# Side-chain changes in a minibinder against a DUF397 protein

The target is a DUF397 domain-containing protein from Streptomyces, possibly one domain of it. The site spans strands, a helical stretch and nearby loops, and the binder is a helical miniprotein of 90 residues.

Target sequence: MNKKVDLTNAAWAKSELSNGSDNCLEVAFVDGVVALRDSVDVGDPAAQVLIVSRKDYELFTASVRAGQADLLP

Starting binder: DGDDGELMDAETREYLRLFKKIAKDLLKSLPSARVRRRMRRAVNKAKTLNQLERVFERGARRDEGAMRAMGRFLLRAVRRYKAEKRAAAQ

This is the structural model for those sequences.
């Protein structure tokens, strides 16, 4: 279901929502979507990634920074 | 037939696992150990995507902003996947 997104050269970074300890969530922005993965799965070609819309992810992160879930529709 | 739209084929089983892993990773960012433990337990107990959706609905109703935003995000993500799965099955 998350097929068709080419993640070969995706720039993976720690989620801005992680608090900097032993964080396991990474995100990449590709072609108007956001891919999410557990960092434990790095280097595992069989591991699934979750694809969500860029809009949903950006509203989520803005809501967390503002402390307001209402920004997410 | 309360789960007639949620068959546990191999793909659905893998996505249930993935959704649980993502949820538990995001929970690590919450400041309250009690909230983290309670939600982690509820996530672990879910056996279907419908059950996990209800866990995320509870998170989305919390008064704590970070937990509420996380619950709403995960709820929308699960619902999107379920809708795509239903469409592909037709």
């Amino acid at each position: 279901m998350n097929k068709k997104v080419d993640l070969t050269n995706a720039a993976w970074a720690k989620s801005e929502l992680s608090n900097g300890s032993d964080n396991c969530l990474e995100v990449a922005f590709v072609d108007g979507v956001v891919a999410l993965r557990d960092s434990v799965d790095v280097g595992d070609p069989a591991a699934q990634v979750l694809i969500v819309s860029r809009k949903d992810y950006e509203l989520f992160t803005a809501s967390v920074r503002a402390g307001q879930a209402d920004l997410l529709p | 037939d309360g789960d007639d739209g949620e068959l546990m084929d191999a793909e659905t089983r893998e996505y249930l696992r993935l959704f649980k892993k993502i949820a538990k990773d995001l929970l690590k960012s919450l400041p309250s150990a009690r909230v983290r433990r309670r939600m982690r337990r509820a996530v672990n107990k879910a056996k279907t995507l419908n059950q996990l959706e209800r866990v995320f609905e509870r998170g989305a109703r919390r008064d704590e902003g970070a937990m509420r935003a996380m619950g709403r995000f995960l709820l929308r993500a699960v619902r999107r996947y379920k809708a795509e799965k239903r469409a592909a099955a037709q």

Every structure and outcome here is computed, and none comes from a binding measurement. Each mutant is compared with the parent sequence, meaning the best design so far.

## R68H and R80M

Problem: What follows when two arginines in binder helix 4 become histidine and methionine?

Solution: The mutant is level by the score, so the parent sequence stays. Neither design can be placed reliably on the target, leaving no contacts to compare.

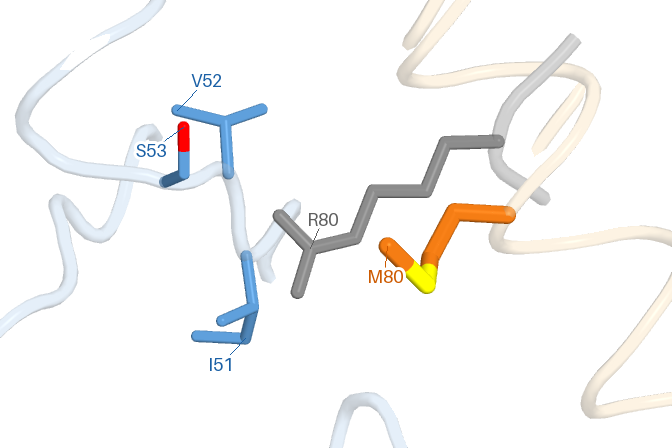
R80M is shown near target Ile51, Val52 and Ser53, with the old side chain gray, the new one orange and target residues blue. Each close-up shows one of several predicted models, with close polar atoms joined by dashes; the text goes by what most predictions agree on, which may be fewer bonds.

## R80Q

Problem: How does neutral, polar glutamine fare in place of binder Arg80?

Solution: It outperforms in silico and is carried forward. The binder now adopts a credible pose, but Gln80 has no lasting contact with the target, so its contacts do not explain the gain.

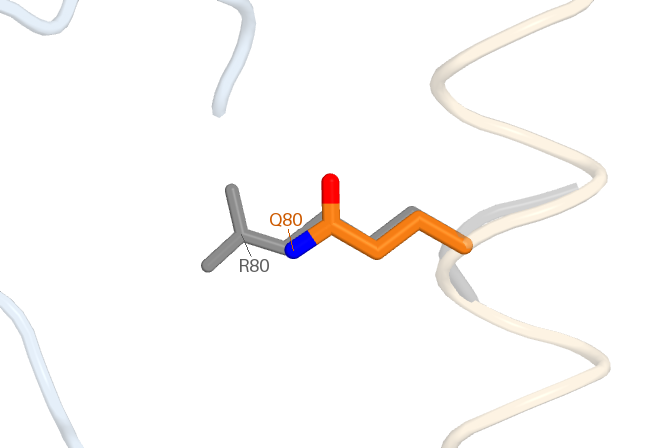
R80Q is shown with the old binder laid onto the new pose and no target residue close enough to draw.

## A66N and F73H

Problem: Can binder helix 4 take polar side chains at positions 66 and 73?

Solution: The pair is predicted to be severely damaging and is dropped. In the parent sequence, Ala66 rests against target Ser63 and Val64, and Phe73 against target Val52, Asp56, Tyr57 and Phe60. The mutant has no dependable placement. Polar groups probably suit this largely hydrophobic surface poorly, though neither change can be blamed alone.

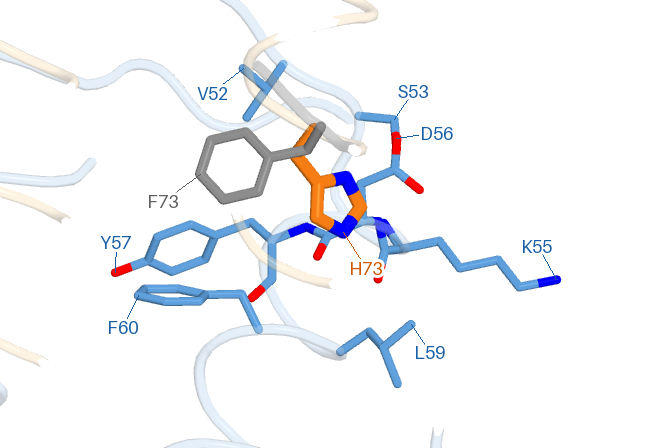
F73H is laid onto the earlier pose beside target Val52, Asp56, Tyr57 and Phe60.

## L26T

Problem: What does threonine do in place of Leu26 in binder helix 1?

Solution: It is far inferior by the score, and leucine stays. Leu26 lies against target Leu25 and Phe60, whereas the mutant's docking is uncertain. Shorter and partly polar, threonine likely covers these nonpolar residues less well.

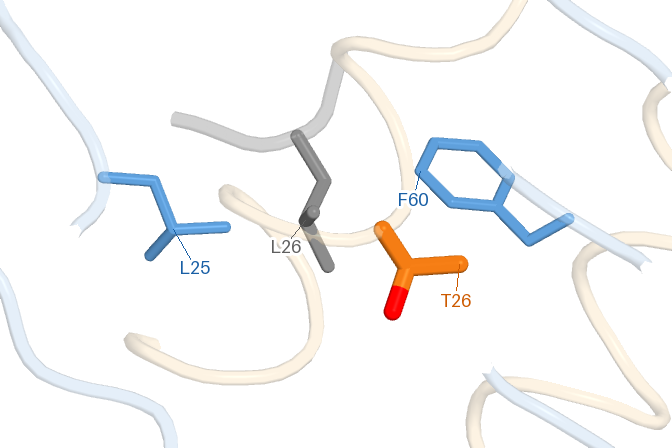
L26T is laid onto the earlier pose beside target Leu25 and Phe60.

## D63N

Problem: Does removing the charge of Asp63, in a binder loop, matter?

Solution: The change is predicted to be tolerated, with no advantage, and is not kept. Neither side chain engages the target consistently. Elsewhere, binder Glu11 gains a backbone hydrogen bond to target Gln48, while binder Leu18 leaves target Leu50.

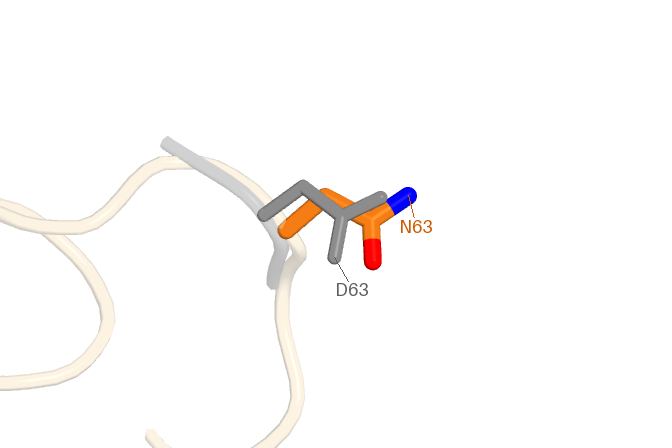
D63N is shown with no target residue near enough to draw.

## F73Y

Problem: What happens when binder Phe73 gains a hydroxyl?

Solution: The mutant underperforms heavily in silico and is discarded. Phenylalanine sits among target Val52, Asp56, Tyr57 and Phe60, but with tyrosine no trustworthy pose emerges. The hydroxyl may crowd this patch or be buried without a partner.

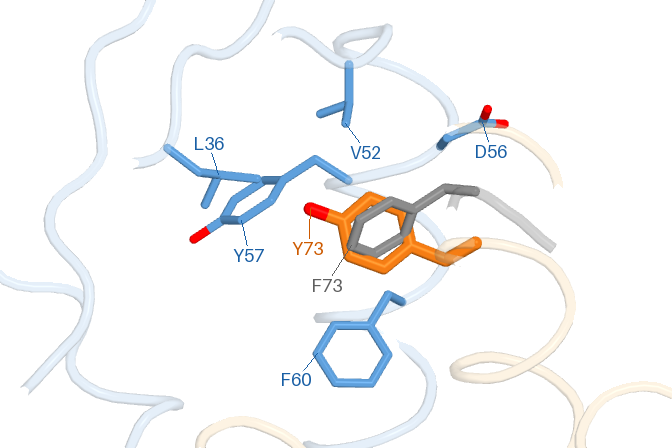
F73Y is shown with target Leu36, Val52, Asp56, Tyr57 and Phe60.

## F73M

Problem: What happens when binder Phe73 becomes methionine?

Solution: Methionine is superior by the score and joins the parent sequence. It meets the same target residues as phenylalanine, while binder Glu11 gains a backbone hydrogen bond to target Gln48 and binder Leu18 loses target Leu50. A flexible, nonpolar chain plausibly fits this patch better than a rigid ring, especially a polar one.

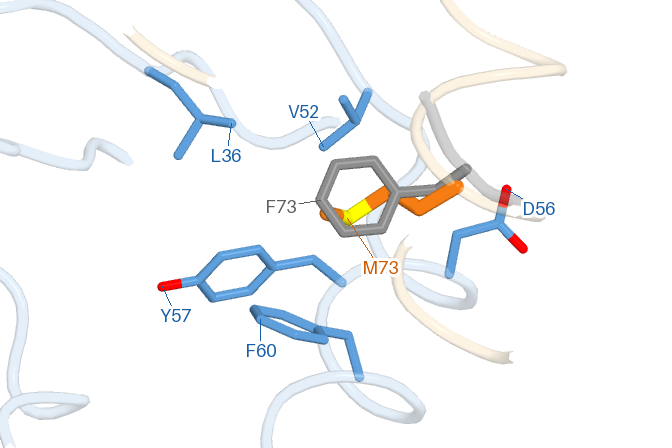
F73M is shown with target Leu36, Val52, Asp56, Tyr57 and Phe60.

## K28L and S29L

Problem: How do neighbouring leucines fare in binder helix 1?

Solution: Together they are predicted to be advantageous, and both are kept. Lys28 only grazes target Asp22 and Asn23, whereas Leu28 leans on target Ser18. Ser29 touches target Leu17 and Val64 and hydrogen-bonds to the Leu17 backbone. Leu29 gives up that bond but adds target Phe60, while binder Leu26 loses target Leu25. Broader hydrophobic cover may explain the gain, though the changes are not separated.

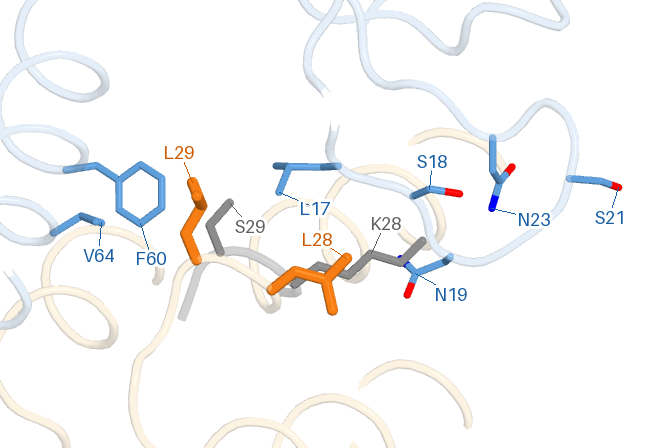
S29L and K28L are shown with target Leu17, Ser18, Asn23, Phe60 and Val64.

## L74D

Problem: What does a negative charge do at position 74 of binder helix 4?

Solution: By the score it is greatly inferior, so Leu74 remains. The leucine only brushes target Leu50 and Val52, yet aspartate leaves the pose unresolved. A carboxylate may be costly beside these nonpolar residues, or may disturb the binder's own fold.

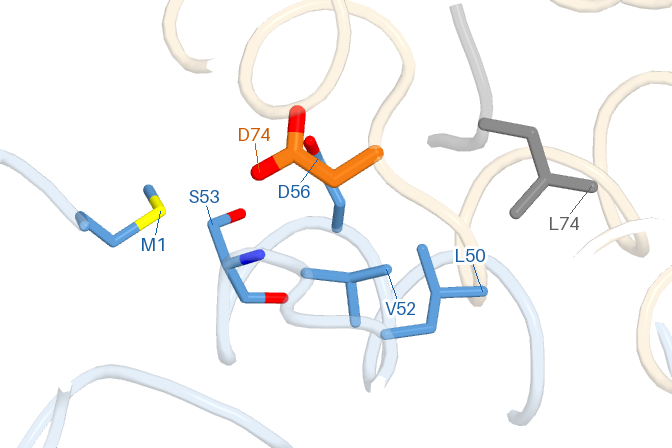
L74D is laid onto the earlier pose near target Leu50, Val52 and Asp56.

## E14R

Problem: What comes of reversing the charge at position 14 of binder helix 1?

Solution: The mutant underperforms in silico and is set aside. Both side chains merely skim target Gln48. The backbone hydrogen bond to Gln48 shifts from binder Glu11 to Tyr15, and binder Asp25 meets target Leu25. These contacts offer no clear cause.

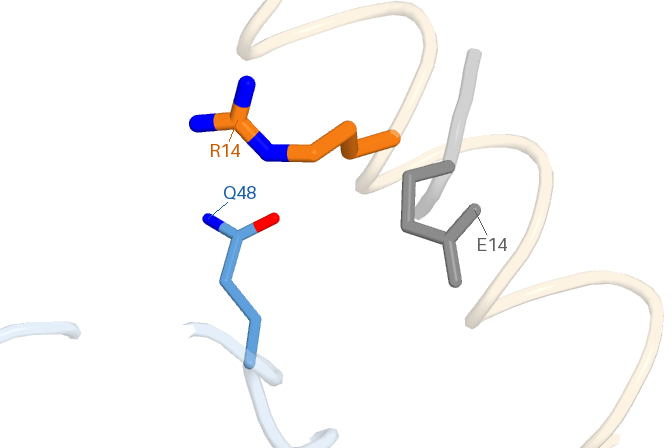
E14R is shown beside target Gln48.

## E14R, F19A and I22V

Problem: What if that reversal comes with two smaller side chains in binder helix 1?

Solution: The trio outperforms in silico and becomes the parent sequence. Arg14 now reaches target Ala46, while Ala19 retains little of Phe19's contact with target Leu50. Val22 keeps target Leu36 and Leu50 but lacks Ile22's reach to Leu25 and Arg37.

Binder Leu18 gains target Arg37 and Leu50, and binder Leu74 also settles on Leu50. Binder Glu11 loses its bond to target Gln48, and binder Lys21 its salt bridge with target Asp38. Since E14R alone underperforms, the smaller residues may let the helices reseat, but no single change earns the credit.

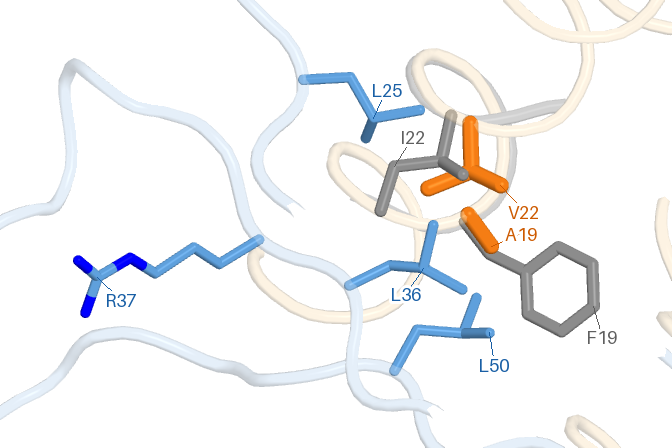
I22V and F19A are shown with target Leu25, Leu36, Arg37 and Leu50.

## L26W, L28I and R76H

Problem: How does the binder respond to tryptophan and isoleucine in helix 1, with histidine in helix 4?

Solution: The set is predicted to be damaging and is not adopted. Trp26 extends beyond target Phe60 to Leu17, Leu25, Leu36 and Tyr57. However, Ile28 loses Leu28's contact, now with target Asn19, and His76 replaces Arg76's salt bridge to target Asp56 with a hydrogen bond. These losses may outweigh the added packing, or the large ring may itself fit poorly.

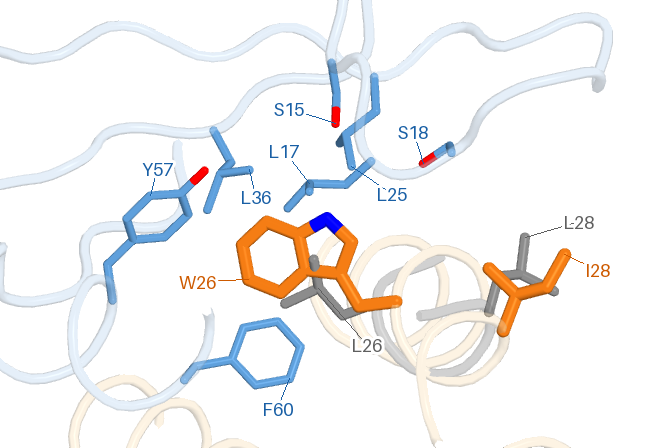
L26W and L28I are shown with target Leu17, Leu25, Leu36, Tyr57 and Phe60.

## Y15F and L18I

Problem: Do two conservative changes in binder helix 1 make a difference?

Solution: The mutant performs comparably in silico, and the parent sequence stands. Phe15 keeps target Leu50 but loses Gln48. Ile18 holds target Arg37 and Gln48, trading Val49 and Leu50 for Asp38. Binder Arg17 gains salt bridges with target Asp38 and Asp41, which may offset the lost packing.

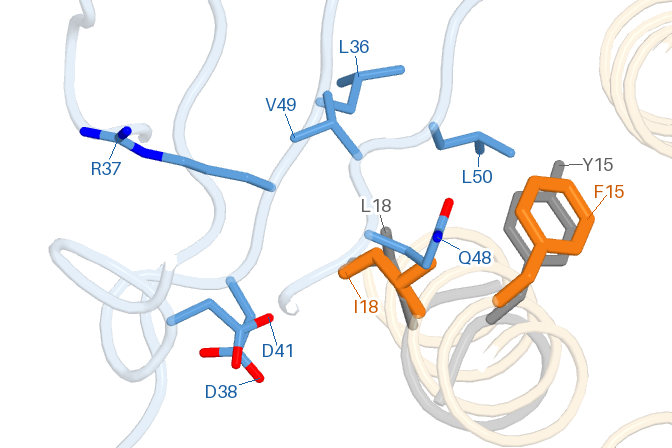
L18I and Y15F are shown with target Arg37, Asp38, Gln48, Val49 and Leu50.

## E11N, Y15F and D25S

Problem: What if binder helix 1 sheds two negative charges and its tyrosine hydroxyl?

Solution: The result is inferior by the score and is not retained. Position 11 still hardly meets target Gln48, and Phe15 preserves the tyrosine's contacts. Asp25 hydrogen-bonds to target Asn19 and lies against target Leu25, whereas Ser25 only grazes target Leu17 and Leu25. That lost bond is a plausible cause, though it is not isolated.

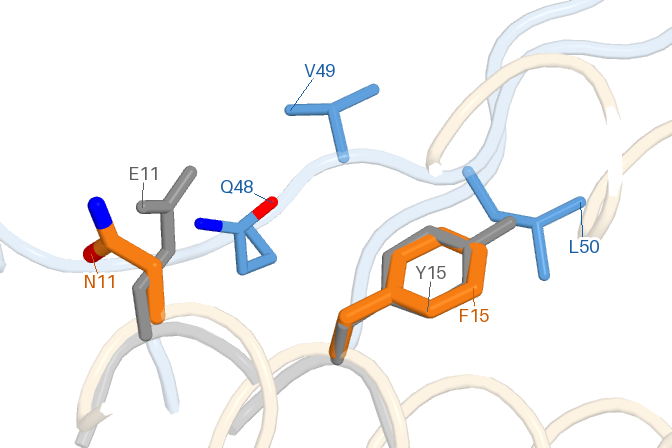
Y15F and E11N are shown with target Gln48, Val49 and Leu50.

## L26V, L29S and A69N

Problem: How do shorter residues in binder helix 1 combine with asparagine in helix 4?

Solution: In silico they underperform, leaving the parent sequence unchanged. Val26 still meets target Phe60, but Ser29 keeps only target Val64, losing Leu17 and Phe60. Asn69 retains alanine's packing against target Leu59 and Phe60 and adds hydrogen bonds to target Ser63 and the Leu59 backbone. The new bonds may not repay the lost hydrophobic cover.

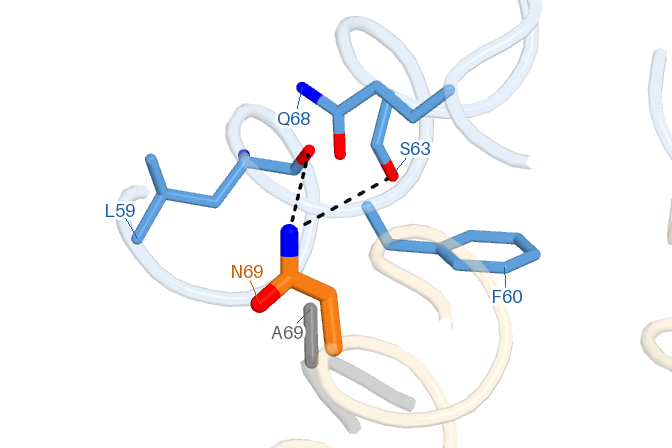
A69N is shown with target Leu59, Phe60, Ser63 and Gln68.

## A77Y

Problem: What does a large aromatic residue do in place of Ala77 in binder helix 4?

Solution: It is predicted to be strongly damaging, and alanine stays. Ala77 sits against target Leu50, whereas Tyr77 meets target Ile51 and Val52, and binder Glu84 picks up target Met1 and Asn2. The ring may be too bulky for the helix to keep its seat.

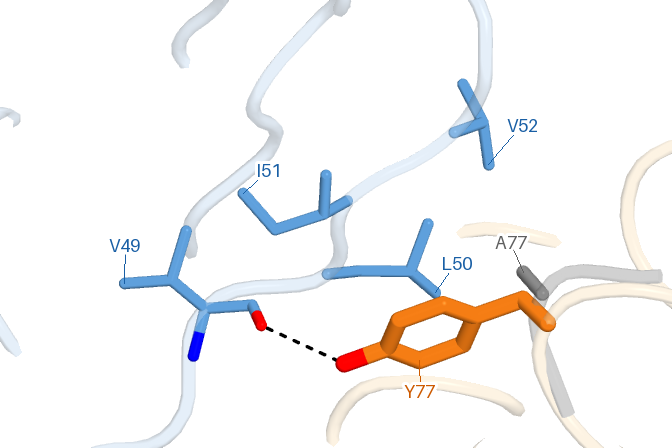
A77Y is shown with target Val49, Leu50, Ile51 and Val52.

## E14R, F19A, I22V, K28L, S29L, F73M and R80Q

The best design overall carries these changes. It is far superior to the start by the score, and its interface is predicted with confidence.

Final binder: DGDDGELMDAETRRYLRLAKKVAKDLLLLLPSARVRRRMRRAVNKAKTLNQLERVFERGARRDEGAMRAMGRMLLRAVRQYKAEKRAAAQ

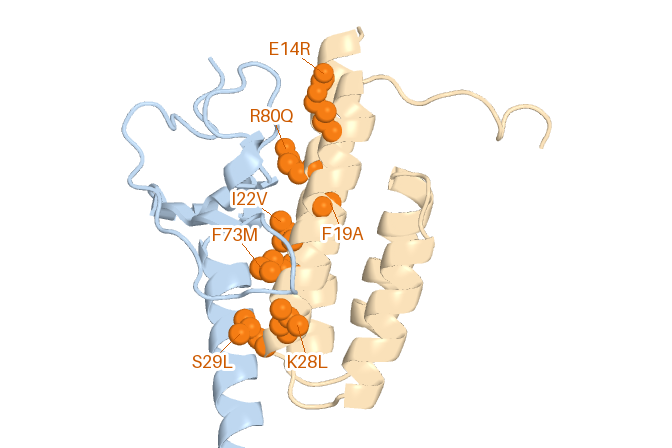
The final complex shows the target in pale blue, the binder in pale orange and the side chains that differ from the start as orange spheres.

## What this target wants from a binder

The predictions favor a mostly nonpolar face formed by binder helices 1 and 4. Binder Tyr15, Leu18, Val22, Leu74 and Ala77 surround target Leu50, while binder Leu26, Leu29, Ala69, Met70 and Met73 gather around target Phe60. Preferred side chains are leucine at binder positions 26, 29 and 74, flexible methionine at 73 and small alanine at 77. Smaller residues at 19 and 22 are favored in combination with Arg14.

Polar contacts border this face: binder Lys21 with the backbone of target Asn23, binder Asp25 with target Asn19, and binder Arg76 with target Asp56. The predictions argue against polar or charged groups at binder positions 26, 73 and 74, against bulk at 77, and against trading established packing or polar pairings for extra contacts elsewhere.